# Minibinder variants against a Flavobacteriaceae Lacal_2735 family protein

The starting design was a helical minibinder of 83 residues, set with its second and third helices against a Lacal_2735 family protein from Flavobacteriaceae.

Target sequence, possibly one domain of the protein: MNRIELIQLQLKKLSRRHKQLLERAYNYKQTDSALSDFFEFRAIKLLNKMNRLKYLSRDLHQEQPMA

Starting binder: MSEREKERRKREIRRELVVYREEVKEILRRYGGDPEVRRKGEDLLSLIIKFLANPDLDLEELEEVARFVALNIAKIRRRIRQL

The two are predicted to dock like this:
Amino acid sequence: MNRIELIQLQLKKLSRRHKQLLERAYNYKQTDSALSDFFEFRAIKLLNKMNRLKYLSRDLHQEQPMA
Amino acid sequence: MSEREKERRKREIRRELVVYREEVKEILRRYGGDPEVRRKGEDLLSLIIKFLANPDLDLEELEEVARFVALNIAKIRRRIRQL
Repeated sequence: MNRIELIQLQLKKLSRRHKQLLERAYNYKQTDSALSDFFEFRAIKLLNKMNRLKYLSRDLHQEQPMA
Repeated sequence: MSEREKERRKREIRRELVVYREEVKEILRRYGGDPEVRRKGEDLLSLIIKFLANPDLDLEELEEVARFVALNIAKIRRRIRQL
């Protein structure tokens, strides 16, 4: 599996985790606001990680050799 | 990182959270007359106590909690400067 394919697999895994964190934040919103805010904070940090990987993936496509 | 280094760092972060807990308690004592400081401080204190009571947090979780707590203490102190 090449580096681009590995990045896309990681992005899919992170996307599932991000959705789970948002669901936890929503579930706690009415009962534990601080904990809900914490899960939202974690979701934002994961989104930033995902965005960095998306940027790396686009850079690798731009570095493709002349063939 | 070795398991020994991870456990050392986890203990360090837990000590840091204890310091944050005491800082939030002092903020509430001195500035809890302000409704916003009181609400934010009480919520944050409850969160810190909850995570300190959980022995099963891994290093990444502890680092995330400590960062979150530090950011929220900074927010409360910005509110205090405006009083």

All structures and effects on binding described here came from computational prediction, and none was measured at the bench.

On binder helix 2, Leu47 lay against target Ala34 and Leu35, Phe51 touched target Leu35 and Phe38, and Lys50 formed a salt bridge with target Asp32. On helix 3, Phe68 covered target Asp37, Phe38 and Phe41. Binder Val65 met target Phe38, while binder Arg67 and Leu71 rested on target Phe41. Binder Glu64 touched target Phe38 and paired with target Arg42.

Each round made one mutation in the template, meaning the best design up to that point.

## Round 1: Val65→Ile

Following Val65→Ile, the target was predicted to be bound about as well as by the template. Both side chains reached from helix 3 to target Phe38, and the extra carbon of isoleucine apparently fitted without adding anything useful. The starting design remained the template.

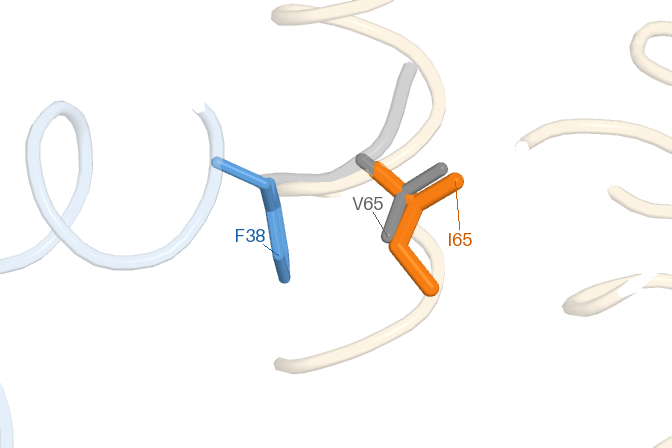
Binder Val65→Ile beside target Phe38, with the old side chain in gray, the new one in orange and the target residue in blue. Here and below, any dashes link polar atoms that lie close in one sampled model; a bond that most other predictions lack is treated as absent in the text.

## Round 2: Phe51→Tyr

The Phe51→Tyr variant came out roughly level in predicted affinity and was not kept. On helix 2, phenylalanine had touched target Leu35 and Phe38. Tyrosine retained only Phe38, and binder Leu47 also lost contact with target Ala34. This suggested that covering Phe38 was the main job of position 51.

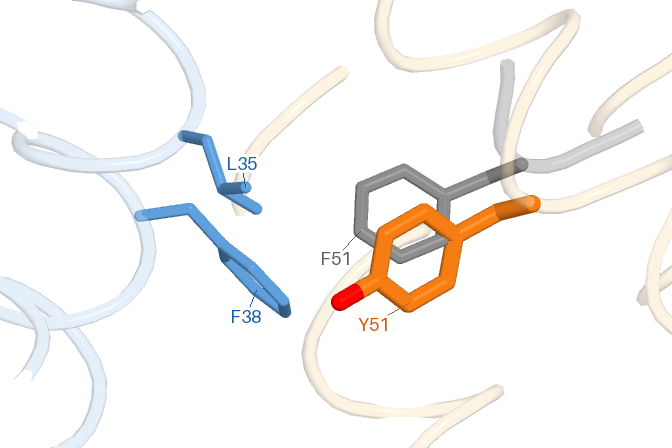
Binder Phe51→Tyr with target Leu35 and Phe38.

## Round 3: Val65→Tyr

Swapping in Val65→Tyr left a far weaker predicted binder, which was discarded. Valine had sat against target Phe38, but the tyrosine variant could not be placed reliably on the target. A large, rigid ring probably needed more room than this part of helix 3 offered.

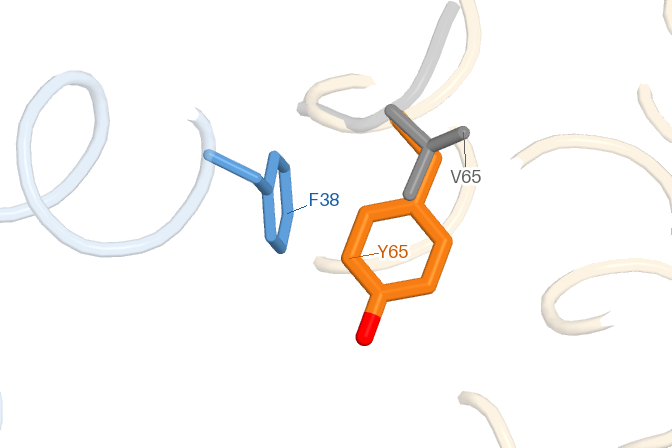
Binder Val65→Tyr with target Phe38.

## Round 4: Glu64→Ile

Within the binder, Glu64→Ile decreased predicted affinity, so the template stood. The helix 3 glutamate had lain against target Phe38 and Arg42, forming a salt bridge with the arginine. With isoleucine, the binding geometry became uncertain. The likely cost was the missing negative charge, since a hydrocarbon side chain cannot form that bridge.

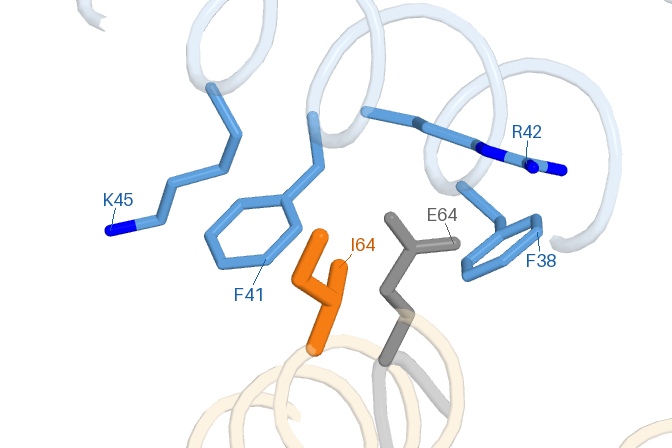
Binder Glu64→Ile with target Phe38, Phe41, Arg42 and Lys45.

## Round 5: Arg67→Glu

With Arg67→Glu, the binder was predicted to hold the target more tightly, and this variant became the template. Glutamate preserved this helix 3 position's contact with target Phe41 and added a salt bridge to target Lys45, which binder Glu64 now also touched. The gain could have come from removing a positive charge near that lysine, from the new pairing, or from both.

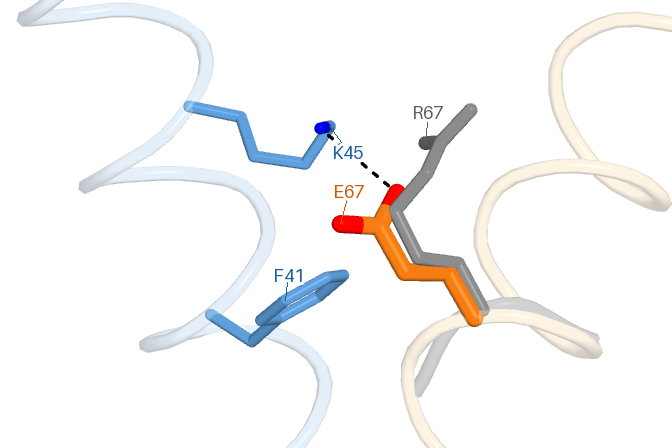
Binder Arg67→Glu with target Phe41 and Lys45.

## Round 6: Phe68→Val

Phe68→Val produced much weaker modelled binding and was dropped. The phenylalanine on helix 3 had spanned target Asp37, Phe38 and Phe41, and with valine no dependable complex emerged. Although hydrophobic, valine was presumably too short to replace a broad ring lying against the target's aromatic side chains.

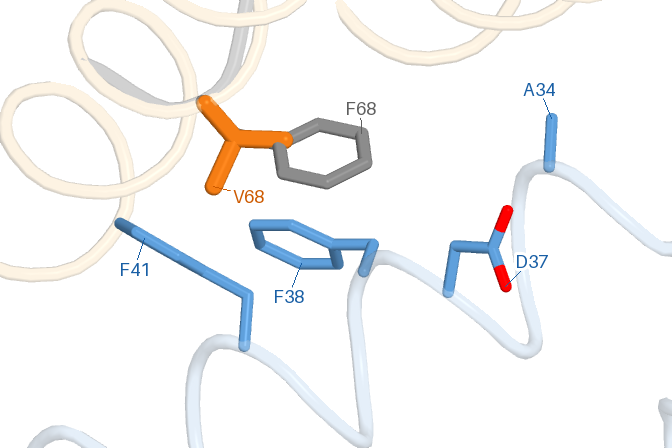
Binder Phe68→Val, laid onto the template's pose, with target Ala34, Asp37, Phe38 and Phe41.

## Round 7: Phe68→Asp

After Phe68→Asp, the target was expected to be bound far less well than by the template. Again, no trustworthy arrangement replaced the ring's contacts with target Asp37, Phe38 and Phe41. Besides removing nonpolar surface, aspartate would have put a negative charge near Asp37, plausibly a further penalty. Phe68 stayed in the binder.

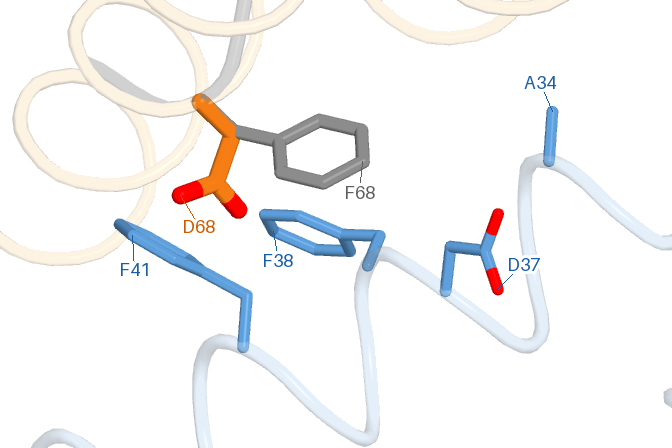
Binder Phe68→Asp, superimposed on the template's pose, with target Ala34, Asp37, Phe38 and Phe41.

## Round 8: Leu47→Lys

The Leu47→Lys variant showed a large loss of predicted affinity and was set aside. Leucine on helix 2 had covered target Ala34 and Leu35, whereas the lysine variant found no well-defined placement. Those nonpolar target side chains probably offered nothing to compensate for taking a charged group out of water.

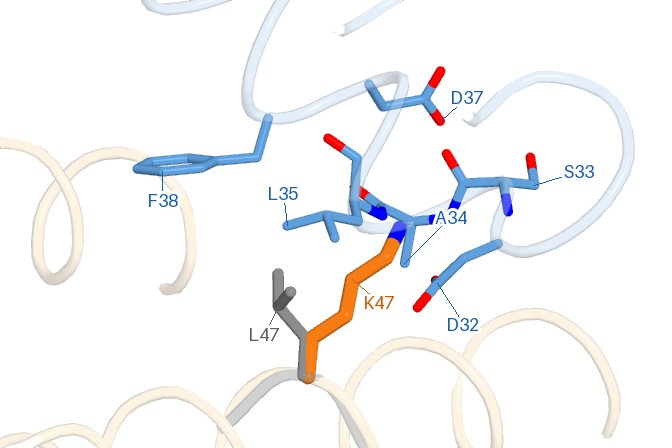
Binder Leu47→Lys, laid onto the template's pose, with target Asp32, Ser33, Ala34, Leu35, Asp37 and Phe38.

## Round 9: Asp43→Val

Introducing Asp43→Val made the design a much weaker binder in the prediction, and it was not carried forward. The helix 2 aspartate had only grazed target Ala34. Valine settled against that alanine, while binder Glu64 lost its contact with target Lys45. These modest changes did not explain so large a drop.

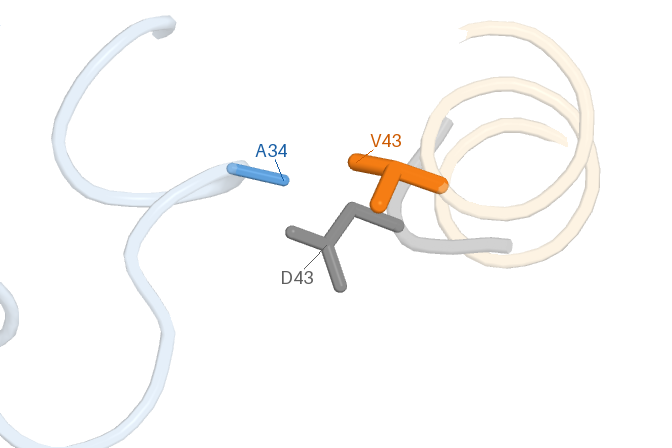
Binder Asp43→Val with target Ala34.

## Round 10: Lys50→Glu

The Lys50→Glu mutation sharply decreased computed affinity, leaving the template unchanged. Lysine on helix 2 had paired with Asp32 in a target loop. Glutamate paired with target Arg24 instead, and the binder shifted.

In the new position, binder Arg39 hydrogen-bonded to the backbone of target Thr31 and binder Leu47 reached target Phe38, but binder Asp43 came close to the like charge of target Asp32. Binder Glu67 lost target Phe41 and Lys45, and binder Phe68 lost target Asp37. The original salt bridge therefore seemed to help keep both helices in register.

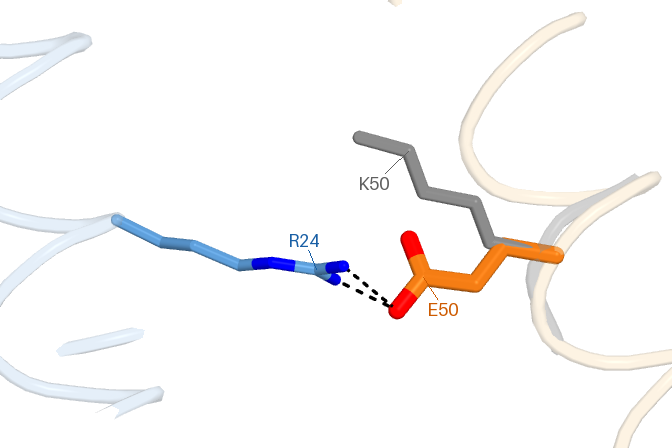
Binder Lys50→Glu with target Arg24, the old binder laid onto the new pose.

## Round 11: Glu64→Asp

With Glu64→Asp, the binder was modelled as binding more tightly, and the mutation joined Arg67→Glu in the template. Glutamate had formed a salt bridge with target Arg42 and only leaned on target Lys45. Aspartate bridged to both and nestled against target Phe38 and Arg42. Being one carbon shorter, it appeared to place the same charge better between these basic residues.

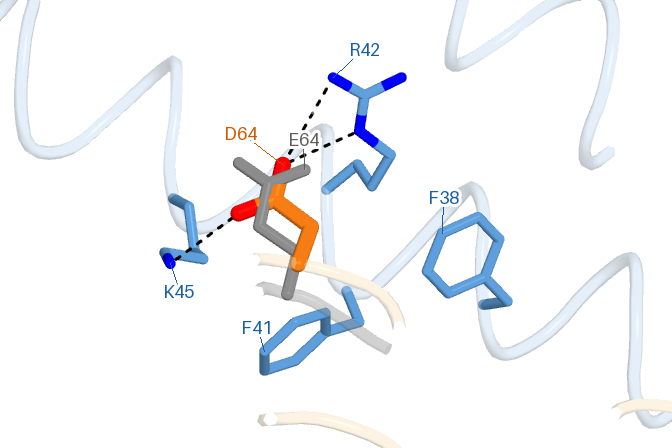
Binder Glu64→Asp with target Phe38, Phe41, Arg42 and Lys45.

## Round 12: Arg15→Ala

Arg15→Ala produced essentially unaltered predicted binding and was not adopted. The position lay on helix 1, where neither arginine nor alanine made lasting contact with the target, which probably explained why the lost charge mattered so little.

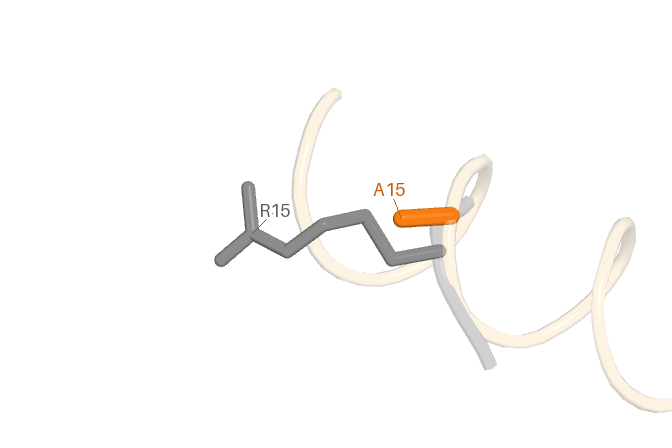
Binder Arg15→Ala, with no target residue near enough to be drawn.

## Round 13: Phe51→Leu

Following Phe51→Leu, predicted binding was about as good as that of the template, which was retained. Leucine kept the contact with target Phe38 but gave up target Leu35, and binder Glu60 gained a salt bridge with target Arg17. As with tyrosine, covering Phe38 seemed sufficient, and a ring was apparently optional.

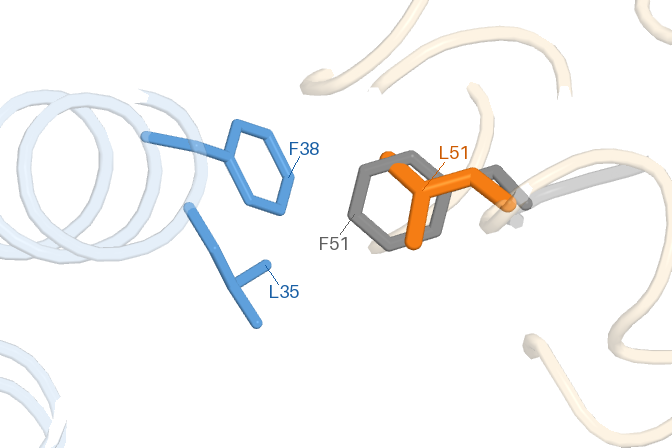
Binder Phe51→Leu with target Leu35 and Phe38.

## Round 14: Glu67→Ser

The Glu67→Ser variant was near parity in predicted affinity, so glutamate stayed. Serine still touched target Phe41 but could not form the salt bridge with target Lys45. That bridge thus looked dispensable, at least with binder Asp64 also engaging the lysine. The gain in round 5 may have owed more to removing arginine than to adding an acid.

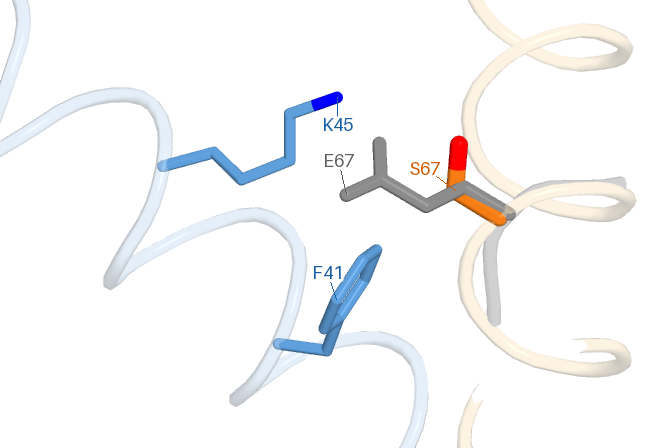
Binder Glu67→Ser with target Phe41 and Lys45.

## Round 15: Leu47→Gln

Swapping in Leu47→Gln gave a far weaker predicted binder, which was rejected. In this template, leucine rested on target Leu35, whereas glutamine touched target Ala34 instead. Together with the lysine result, this suggested that the site disfavored polar side chains even when they carried no charge.

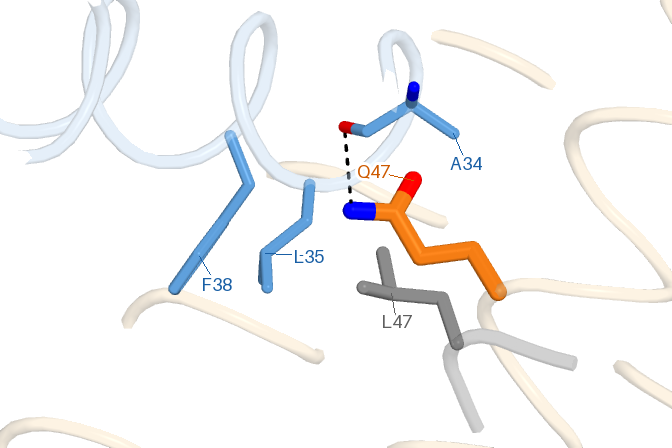
Binder Leu47→Gln with target Ala34, Leu35 and Phe38.

## Round 16: Val65→Gly

Within the binder, Val65→Gly increased predicted affinity and entered the template. Valine had pressed against target Phe38, while glycine only brushed it, and binder Glu60 gained a salt bridge with target Arg17. Glycine usually destabilizes helices, but removing the side chain may have let helix 3 settle more favorably. That fitted a cramped site that tolerated isoleucine but not tyrosine. The new bridge alone was a doubtful explanation, since it had also appeared in round 13 without a gain.

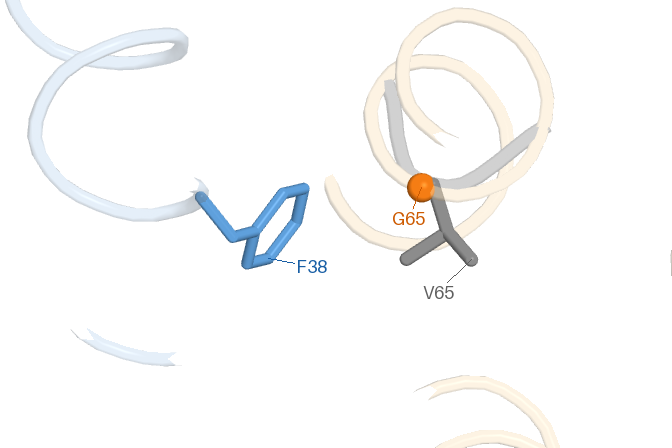
Binder Val65→Gly with target Phe38.

## The design with Glu64→Asp, Val65→Gly and Arg67→Glu

The best design of the series carried these three helix 3 mutations. It ranked far above the start in predicted binding, and its interface was modelled with confidence.

Final binder: MSEREKERRKREIRRELVVYREEVKEILRRYGGDPEVRRKGEDLLSLIIKFLANPDLDLEELEDGAEFVALNIAKIRRRIRQL

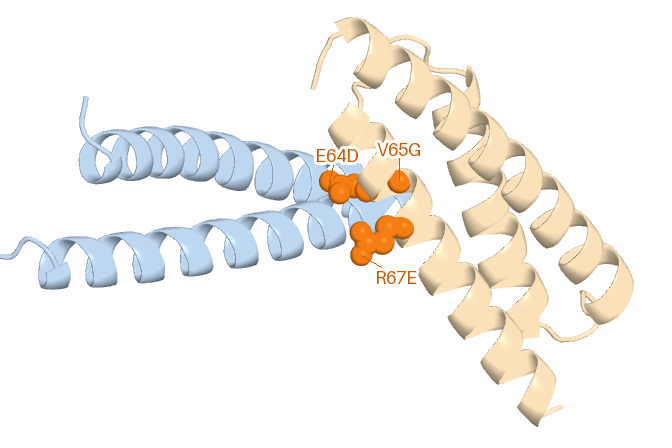
The whole final complex, with the target in pale blue, the binder in pale orange and the side chains that differ from the start as orange spheres.

## What the predictions favored for this target

The predictions favored nonpolar cover over target Leu35, Phe38 and Phe41. Binder position 68 did best with its large aromatic ring and position 47 with hydrophobic leucine, while position 51 accepted phenylalanine, tyrosine or leucine. Binder Leu71 also covered Phe41 but was never varied. At binder position 65, beside Phe38, glycine was the best residue tried.

Around this core, the predictions favored complementary charges: binder Lys50 facing target Asp32, and a short acid at binder position 64 between target Arg42 and Lys45. Position 67 did about equally well with glutamate or serine. In the final complex, binder Glu60 and Glu61 paired with target Arg17 and Arg42 respectively, though neither was mutated to test its contribution.

The binder choices to avoid, by these predictions, were polar or charged residues at 47, small or acidic ones at 68, a bulky ring at 65, charge reversal at 50, a hydrophobic replacement for the acid at 64, arginine at 67 and, for reasons that remained unclear, valine at 43.